# Fitting an antibody to a bacterial MoaD/ThiS family protein

How does a binder grip a surface where charged and oily side chains lie close together? Covering hydrophobic groups releases water favorably, but covering a charge is costly unless a partner replaces that water. Our target, a bacterial MoaD/ThiS family protein, poses both problems to an antibody Fv.

Target sequence: MSTDHVELMPVHVQLFGRYRDVAADEGVMLQMPRGATVADLVSELHERLPDQLPERPTIAINRRQAMDDQVLEASDEIALIPPVAGG

Starting design: VH: EVQLVESGGGLVQPGGSLRLSCATSGFTSDANWMSWVRQAPGKGLVWIGEVNRAGTVINYTPSLKDQFTISRDNAKNTLYLQMNSLRAEDTAVYYCTRIDMYTEGGLFVLETYWGQGTLVTVSS VL: DIQMTQSPSSLSASVGDRVTITCRASQDISNYLNWYQQKPGKAPKLLIYYADNLQSGVPSRFSGSGSGTDFTFTISSLQPEDIATYYCQQSYKVPDTFGQGTKLEIK

Here is the predicted structure of the unmutated complex.
Amino acid sequence: MSTDHVELMPVHVQLFGRYRDVAADEGVMLQMPRGATVADLVSELHERLPDQLPERPTIAINRRQAMDDQVLEASDEIALIPPVAGG
Amino acid sequence: EVQLVESGGGLVQPGGSLRLSCATSGFTSDANWMSWVRQAPGKGLVWIGEVNRAGTVINYTPSLKDQFTISRDNAKNTLYLQMNSLRAEDTAVYYCTRIDMYTEGGLFVLETYWGQGTLVTVSS
Amino acid sequence: DIQMTQSPSSLSASVGDRVTITCRASQDISNYLNWYQQKPGKAPKLLIYYADNLQSGVPSRFSGSGSGTDFTFTISSLQPEDIATYYCQQSYKVPDTFGQGTKLEIK
């Protein structure tokens, strides 16, 4: 009786700096549809951590700049990094 | 105190193989990446590749991917570089490096560490 | 691959001088730019990450600036122990790439 359905993929987002303190947790676990992008992740993070993020938060995937249209993979190491203090 | 110690370098014939090791100790960071970088005598630095803590993400300089394999064994706190089909241009000091990311006092901190290097000489 | 071009390739300066080294990337790398010091016979040592952040224990006479494609490394008052080759390195996109180095000598 099953038809097409959206497969969900668990995505762990590591929290650093003040985000870790505010959440009182080293990370957040999100359920994301397969094929979801970084932009989709940012939207979900704003819902999960309301009023805690800037409009364009810094997302790193595997230590590299995450592009908005980049598709999330199950093996990705995803980090939400607060703004780094400039000099 | 933190340490990175490379070993396994030496003289090898062209076409030969060698496995380098990098032993780590004293690190407490939950999130880390390790890398190999080489430097031919009198030349600049060339990045070889990297691996995350879990060993699930591994990246290479594309021209070296068929020749080198990076792995790590967290139970032994050791990073490896398997080098195959070695040629004279592979003669270099090989360094292991580690990047730690953590939170201290509510601030994001990134620290990078390098070992002392191990010399590989490829010569007839 | 992203090419990193340092300028100058070498320079000589006196103790107390302000020294400036530049690094240009072949494409926008945001602030994913590191500066390393390598003294003769030693491993490189990270001085600055994310363009302008000093690693712990690095003296405040070292600084970095820039974003996008143009980056600057400065030693505000050169000391005798600063004799080294300095490298920039991008970590924006795989593979990491280094500049060719700037050899700094003291008169």

Residues are numbered sequentially along each chain, without an antibody numbering scheme. All structures and binding outcomes here are computed predictions, untested by experiment.

In the starting model, heavy-chain Glu50 and light-chain Asp96 face the target's Arg63 and Arg64, while heavy-chain Phe108 rests on its Phe16, Ile81 and Pro82. Each mutant is built on and compared with the current lead, initially the starting design.

## 1. Heavy-chain E50Y/N52K

E50Y/N52K is predicted to impair binding severely. Glu50 in CDR-H2 forms salt bridges with the target's Arg63 and Arg64, and Asn52 hydrogen-bonds to its Glu77. The mutant cannot be placed reliably. Losing the carboxylate is a plausible cause, but the changes are not separated.

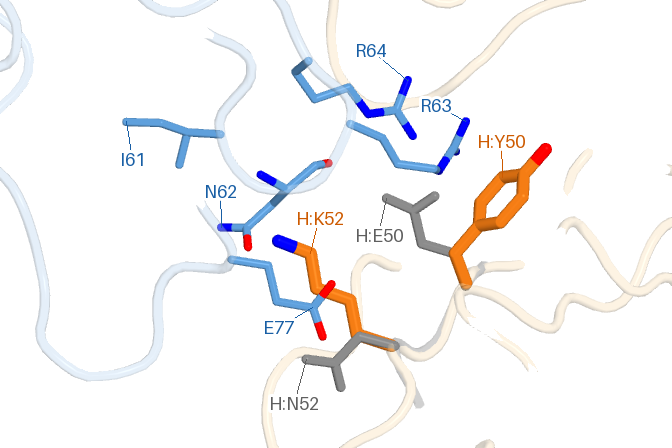
Heavy-chain E50Y/N52K overlaid on the earlier pose near target Arg63, Arg64 and Glu77, with old side chains gray, new ones orange and target residues blue. Dashes in these pictures mark polar contacts in a single prediction; the description keeps to bonds found in a majority of the models.

## 2. Heavy-chain R53I/F108T

With R53I/F108T, predicted binding is greatly impaired. Arg53 only grazes the target's Glu77, whereas Phe108 in CDR-H3 covers the hydrophobic patch around its Phe16. No dependable pose emerges. Small, polar threonine is the likelier culprit, though either change could contribute.

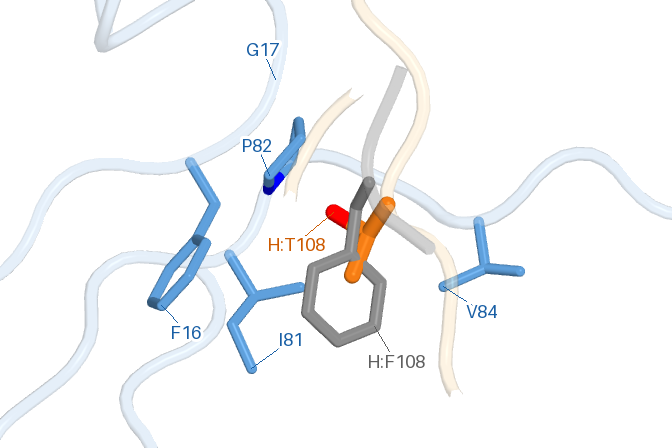
Heavy-chain F108T overlaid on the earlier pose beside target Phe16, Ile81 and Pro82.

## 3. Light-chain Y50L/Y92P

Y50L/Y92P leaves predicted binding about the same. The pose shifts: Leu50 loses tyrosine's faint contact with the target's Ile81 and Val84, and Pro92 lies against its Arg63 and Arg64 instead of Gln65. Heavy-chain Asp30 gains a salt bridge to target Arg20, while heavy-chain Glu50 loses its bridge to Arg64. Gains and losses apparently cancel.

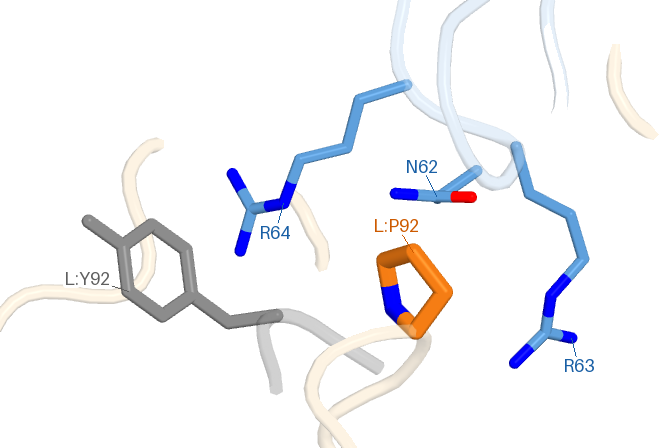
Light-chain Y92P near target Asn62, Arg63 and Arg64, with the old binder overlaid on the new pose.

## 4. Heavy-chain Y102K/L107W

Little change in binding is expected from Y102K/L107W. In CDR-H3, Lys102 merely brushes the target's Phe16, as tyrosine does. Trp107 reaches target Ala85, where leucine only skims Gly17, but heavy-chain Met101 loses contact with target Arg63. Added contact need not bring a net gain.

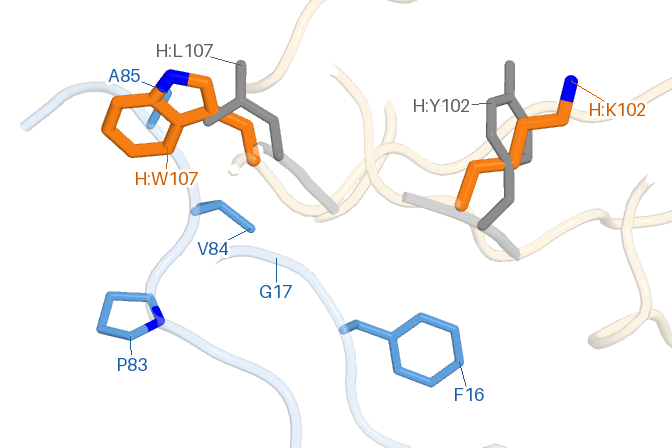
Heavy-chain Y102K/L107W near target Phe16, Gly17 and Ala85.

## 5. Light-chain Y92S

Y92S is predicted to improve binding and becomes the current lead. Tyrosine in CDR-L3 simply packs against the target's Gln65. Serine hydrogen-bonds to that residue, and their backbones also bond. This polar pairing seems to outweigh the loss of light-chain Tyr32's hydrogen bond to the Gln65 backbone.

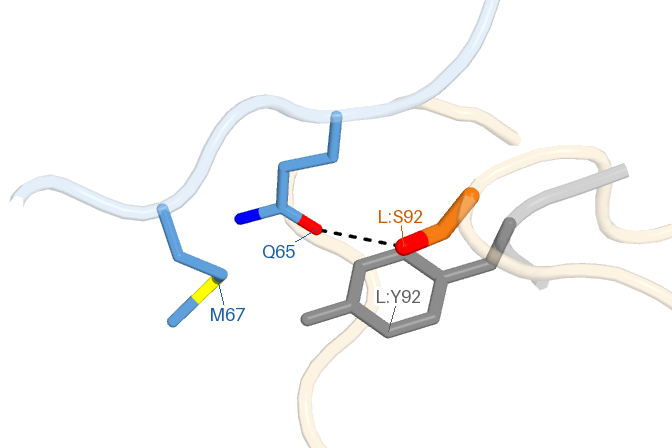
Light-chain Y92S beside target Gln65 and Met67.

## 6. Heavy-chain E50F/T56P

The prediction for E50F/T56P is sharply impaired binding. Phenylalanine cannot replace Glu50's salt bridges to the target's arginines, and Thr56 has only marginal contact with its Ser75. The pose becomes uncertain. Proline might distort the loop, but the parallel with mutant 1 points toward the missing acid.

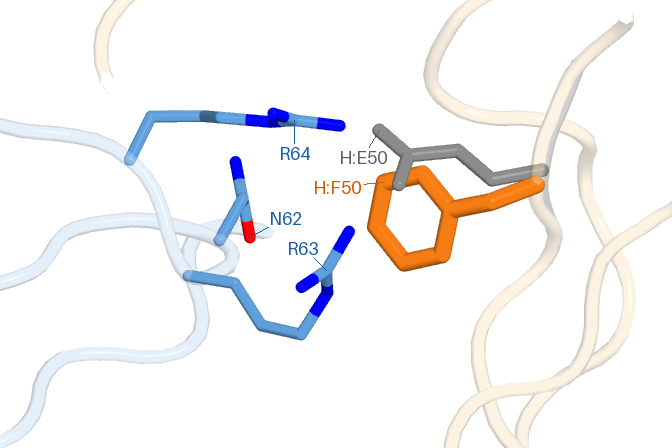
Heavy-chain E50F overlaid on the earlier pose beside target Asn62, Arg63 and Arg64.

## 7. Heavy-chain I99D

Predicted binding holds steady with I99D. Ile99 in CDR-H3 packs against the target's Arg63, and aspartate forms a salt bridge there instead. The attraction may only repay the cost of dehydrating another carboxylate and surrendering nonpolar contact.

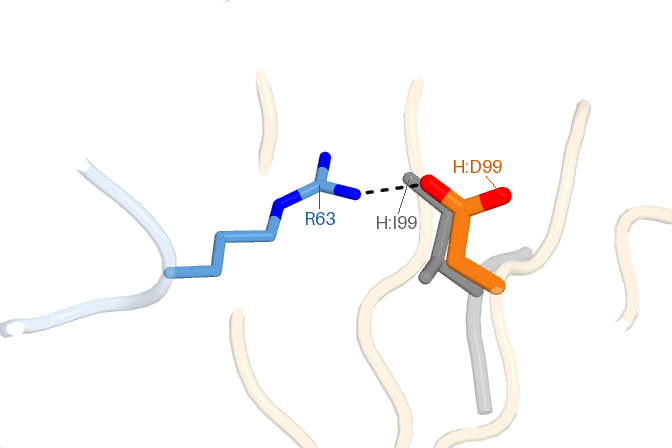
Heavy-chain I99D beside target Arg63.

## 8. Heavy-chain F108W/light-chain D96I

Together, F108W/D96I are predicted to impair binding drastically. Tryptophan enlarges the ring facing the target's Phe16, Ile81 and Pro82, while isoleucine removes the CDR-L3 acid paired with its Arg64. Without a trustworthy pose, we cannot distinguish crowding from lost charge pairing.

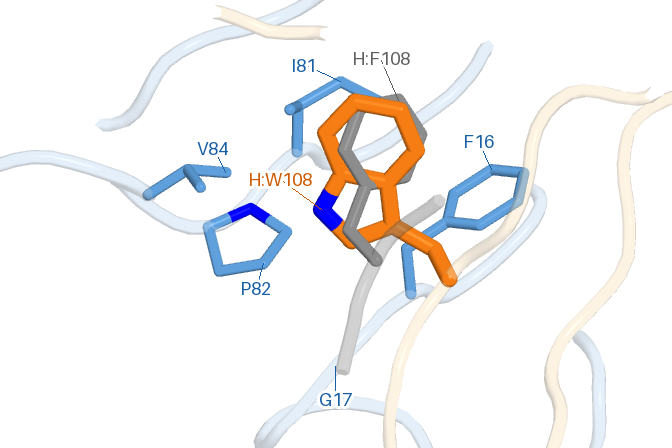
Heavy-chain F108W near target Phe16, Ile81, Pro82 and Val84.

## 9. Heavy-chain Y102F

Y102F makes no appreciable difference to predicted binding. Either ring only grazes the target's Phe16, so the hydroxyl appears dispensable. This agrees with the tolerance of lysine in mutant 4.

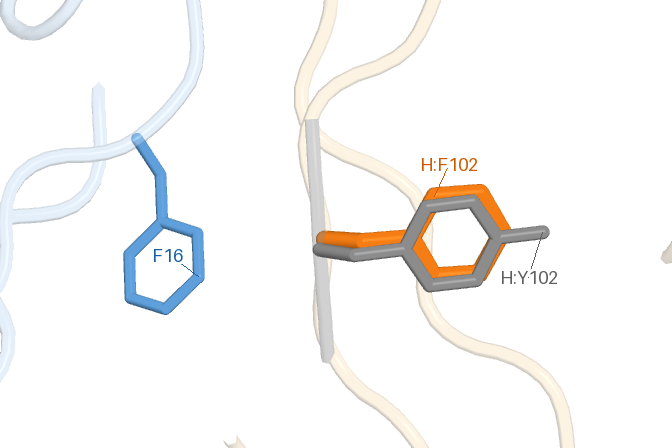
Heavy-chain Y102F beside target Phe16.

## 10. Light-chain Y50F

Binding is expected to stay level after Y50F. In the current lead, this CDR-L2 tyrosine rests on the target's Ile81, whereas phenylalanine lightly touches Val84. The contact seems too peripheral to matter much.

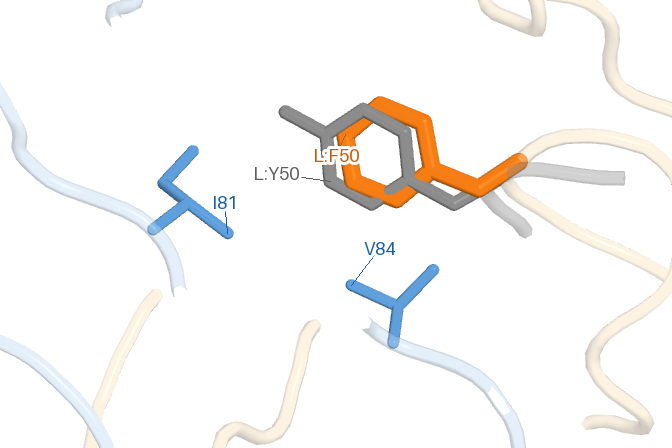
Light-chain Y50F near target Ile81 and Val84.

## 11. Heavy-chain W33S/I99V

A large impairment of binding is predicted for W33S/I99V. Trp33 in CDR-H1 spans the target's Asn62, Arg63 and Glu77, hydrogen-bonding to the last. Serine retains only the Arg63 contact, and Val99 loses its own hold on that arginine. Light-chain Ser92 also loses its backbone bond to target Gln65, and a new salt bridge from heavy-chain Asp30 to target Arg20 fails to compensate. Since position 99 tolerates aspartate, losing the indole is probably the greater harm.

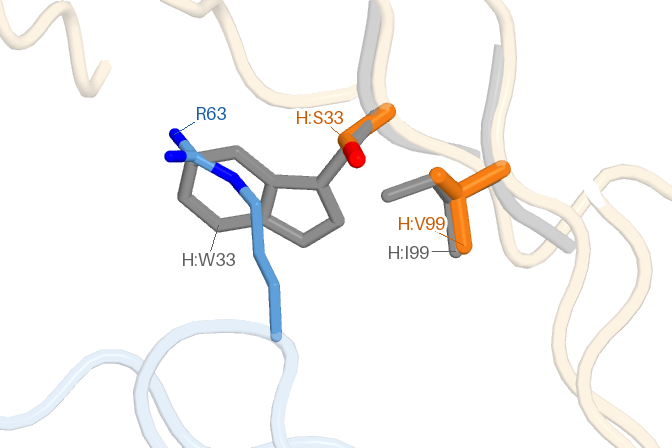
Heavy-chain W33S/I99V beside target Arg63, with the old binder overlaid on the new pose.

## 12. Light-chain S30G

S30G is predicted to be neutral for binding. Serine and glycine alike sit at the fringe of the target's Gln65, so this CDR-L1 side chain seems to contribute little. Heavy-chain Thr103 loses contact with target Arg20 at no evident cost.

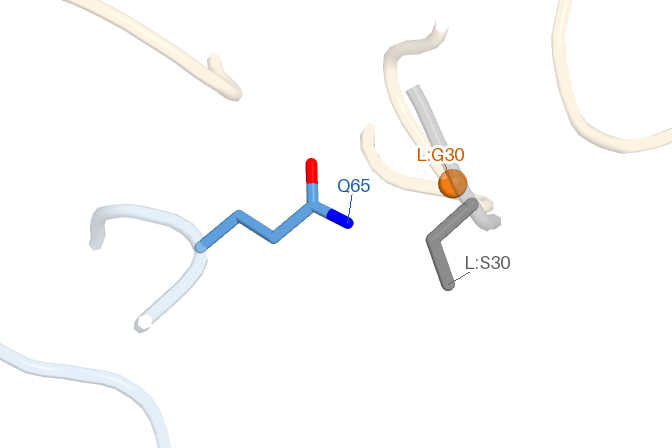
Light-chain S30G near target Gln65.

## 13. Heavy-chain A31V

With A31V, predicted binding improves, and this mutant becomes the current lead. Alanine in CDR-H1 makes no consistent contact, but valine reaches the target's Gln14 and Phe16. Its extra methyl groups probably cover more of the hydrophobic patch without disturbing neighboring contacts.

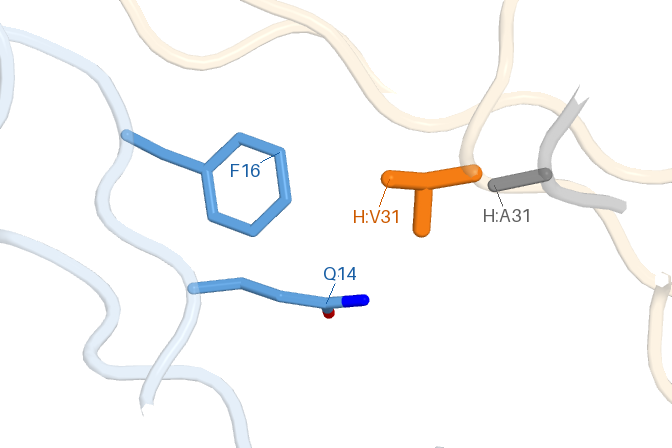
Heavy-chain A31V beside target Gln14 and Phe16.

## 14. Heavy-chain F108L

F108L is predicted to impair binding. Leucine still meets the target's Phe16, Ile81 and Pro82, so the partners alone do not explain the decline. Elsewhere, heavy-chain Ile99 loses contact with target Arg63, while heavy-chain Asn52 gains packing against target Glu77. A flat phenyl ring may fit this patch better than a branched chain, consistent with mutants 2 and 8.

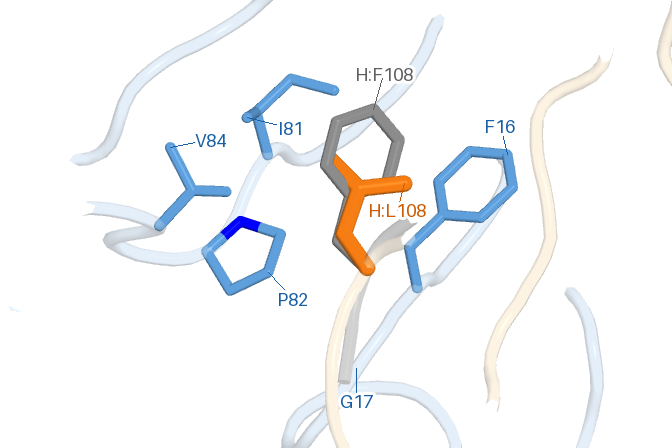
Heavy-chain F108L beside target Phe16, Ile81 and Pro82.

## 15. Light-chain D96N

For D96N, the models predict severely impaired binding. Asparagine is about the size of aspartate but cannot form its salt bridge to the target's Arg64, and no reliable pose remains. This isolated change suggests that the charge itself matters. Losing that charge could also account for mutant 8, leaving Trp108's effect unresolved.

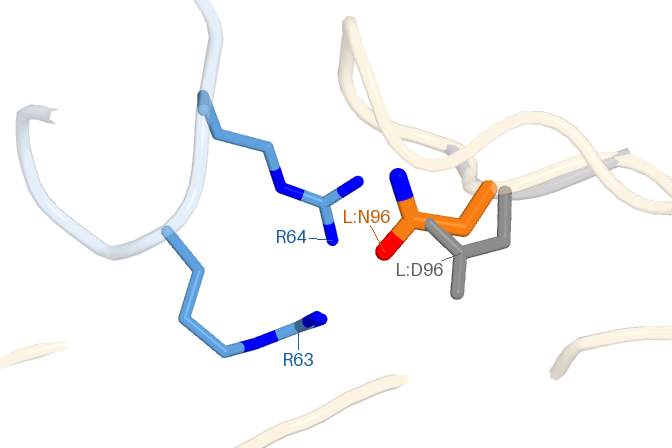
Light-chain D96N overlaid on the earlier pose beside target Arg63 and Arg64.

## 16. Light-chain Y32W/Y50F

Improved binding is predicted for Y32W/Y50F, which becomes the current lead. Trp32 in CDR-L1 keeps tyrosine's contacts with the target's Arg64 and Gln65 and extends to Ala60. Phe50 settles against target Ile81, which tyrosine only brushes in the preceding lead. Because Y50F alone is neutral in mutant 10, the broader indole is the likelier source, although the changes may cooperate.

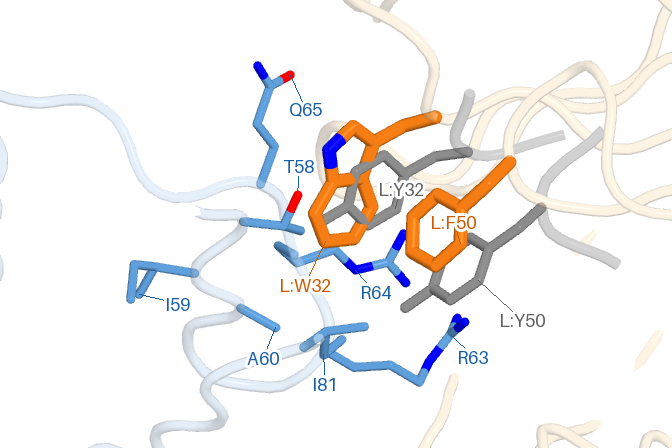
Light-chain Y32W/Y50F near target Ala60, Arg64, Gln65 and Ile81.

## 17. Heavy-chain T103D

T103D barely alters predicted binding. Aspartate preserves this CDR-H3 threonine's hydrogen bond to the target's Gly17 backbone, trades packing on Gly17 for Phe16, and adds a salt bridge to Arg20. As in mutant 7, the cost of dehydration may offset the new ion pair.

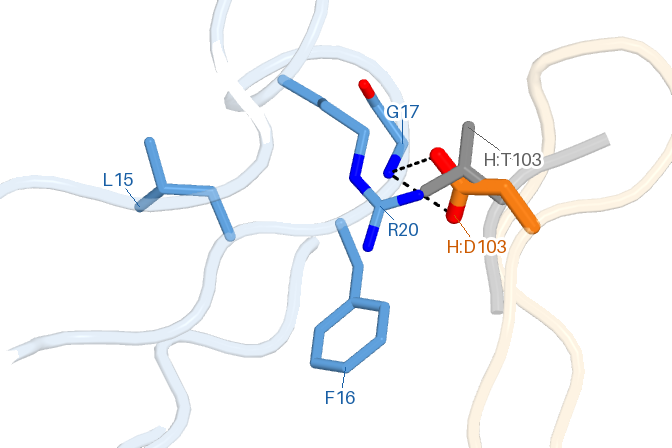
Heavy-chain T103D beside target Phe16, Gly17 and Arg20.

## What the target asks of a binder

The best design is mutant 16, carrying heavy-chain A31V and light-chain Y32W/Y50F/Y92S. Its interface is modelled with confidence, and its predicted binding is far better than the starting design's.

Final design: VH: EVQLVESGGGLVQPGGSLRLSCATSGFTSDVNWMSWVRQAPGKGLVWIGEVNRAGTVINYTPSLKDQFTISRDNAKNTLYLQMNSLRAEDTAVYYCTRIDMYTEGGLFVLETYWGQGTLVTVSS VL: DIQMTQSPSSLSASVGDRVTITCRASQDISNWLNWYQQKPGKAPKLLIYFADNLQSGVPSRFSGSGSGTDFTFTISSLQPEDIATYYCQQSSKVPDTFGQGTKLEIK

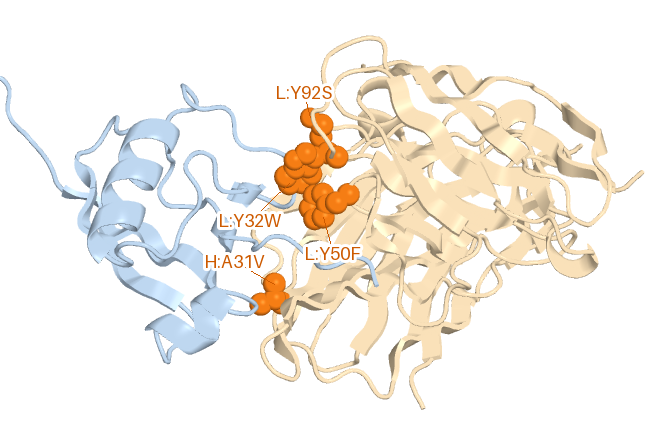
The final complex, with the target pale blue, the binder pale orange and side chains that differ from the start shown as orange spheres.

The predictions favor acids facing the target's Arg63 and Arg64: light-chain Asp96 most clearly, and probably heavy-chain Glu50, which is never changed alone. Broad indoles at heavy-chain 33 and light-chain 32 appear to support this charged center. The target's Phe16 patch favors phenylalanine at heavy-chain 108 and valine at heavy-chain 31, while its Gln65 suits a small hydrogen-bonding residue at light-chain 92.

On this evidence, avoid neutralizing the central acids or shrinking heavy-chain Trp33 and Phe108. Extra salt bridges from heavy-chain 99 or 103 bring no predicted gain, nor do the changes tried at marginal positions such as heavy-chain 102 and light-chain 30.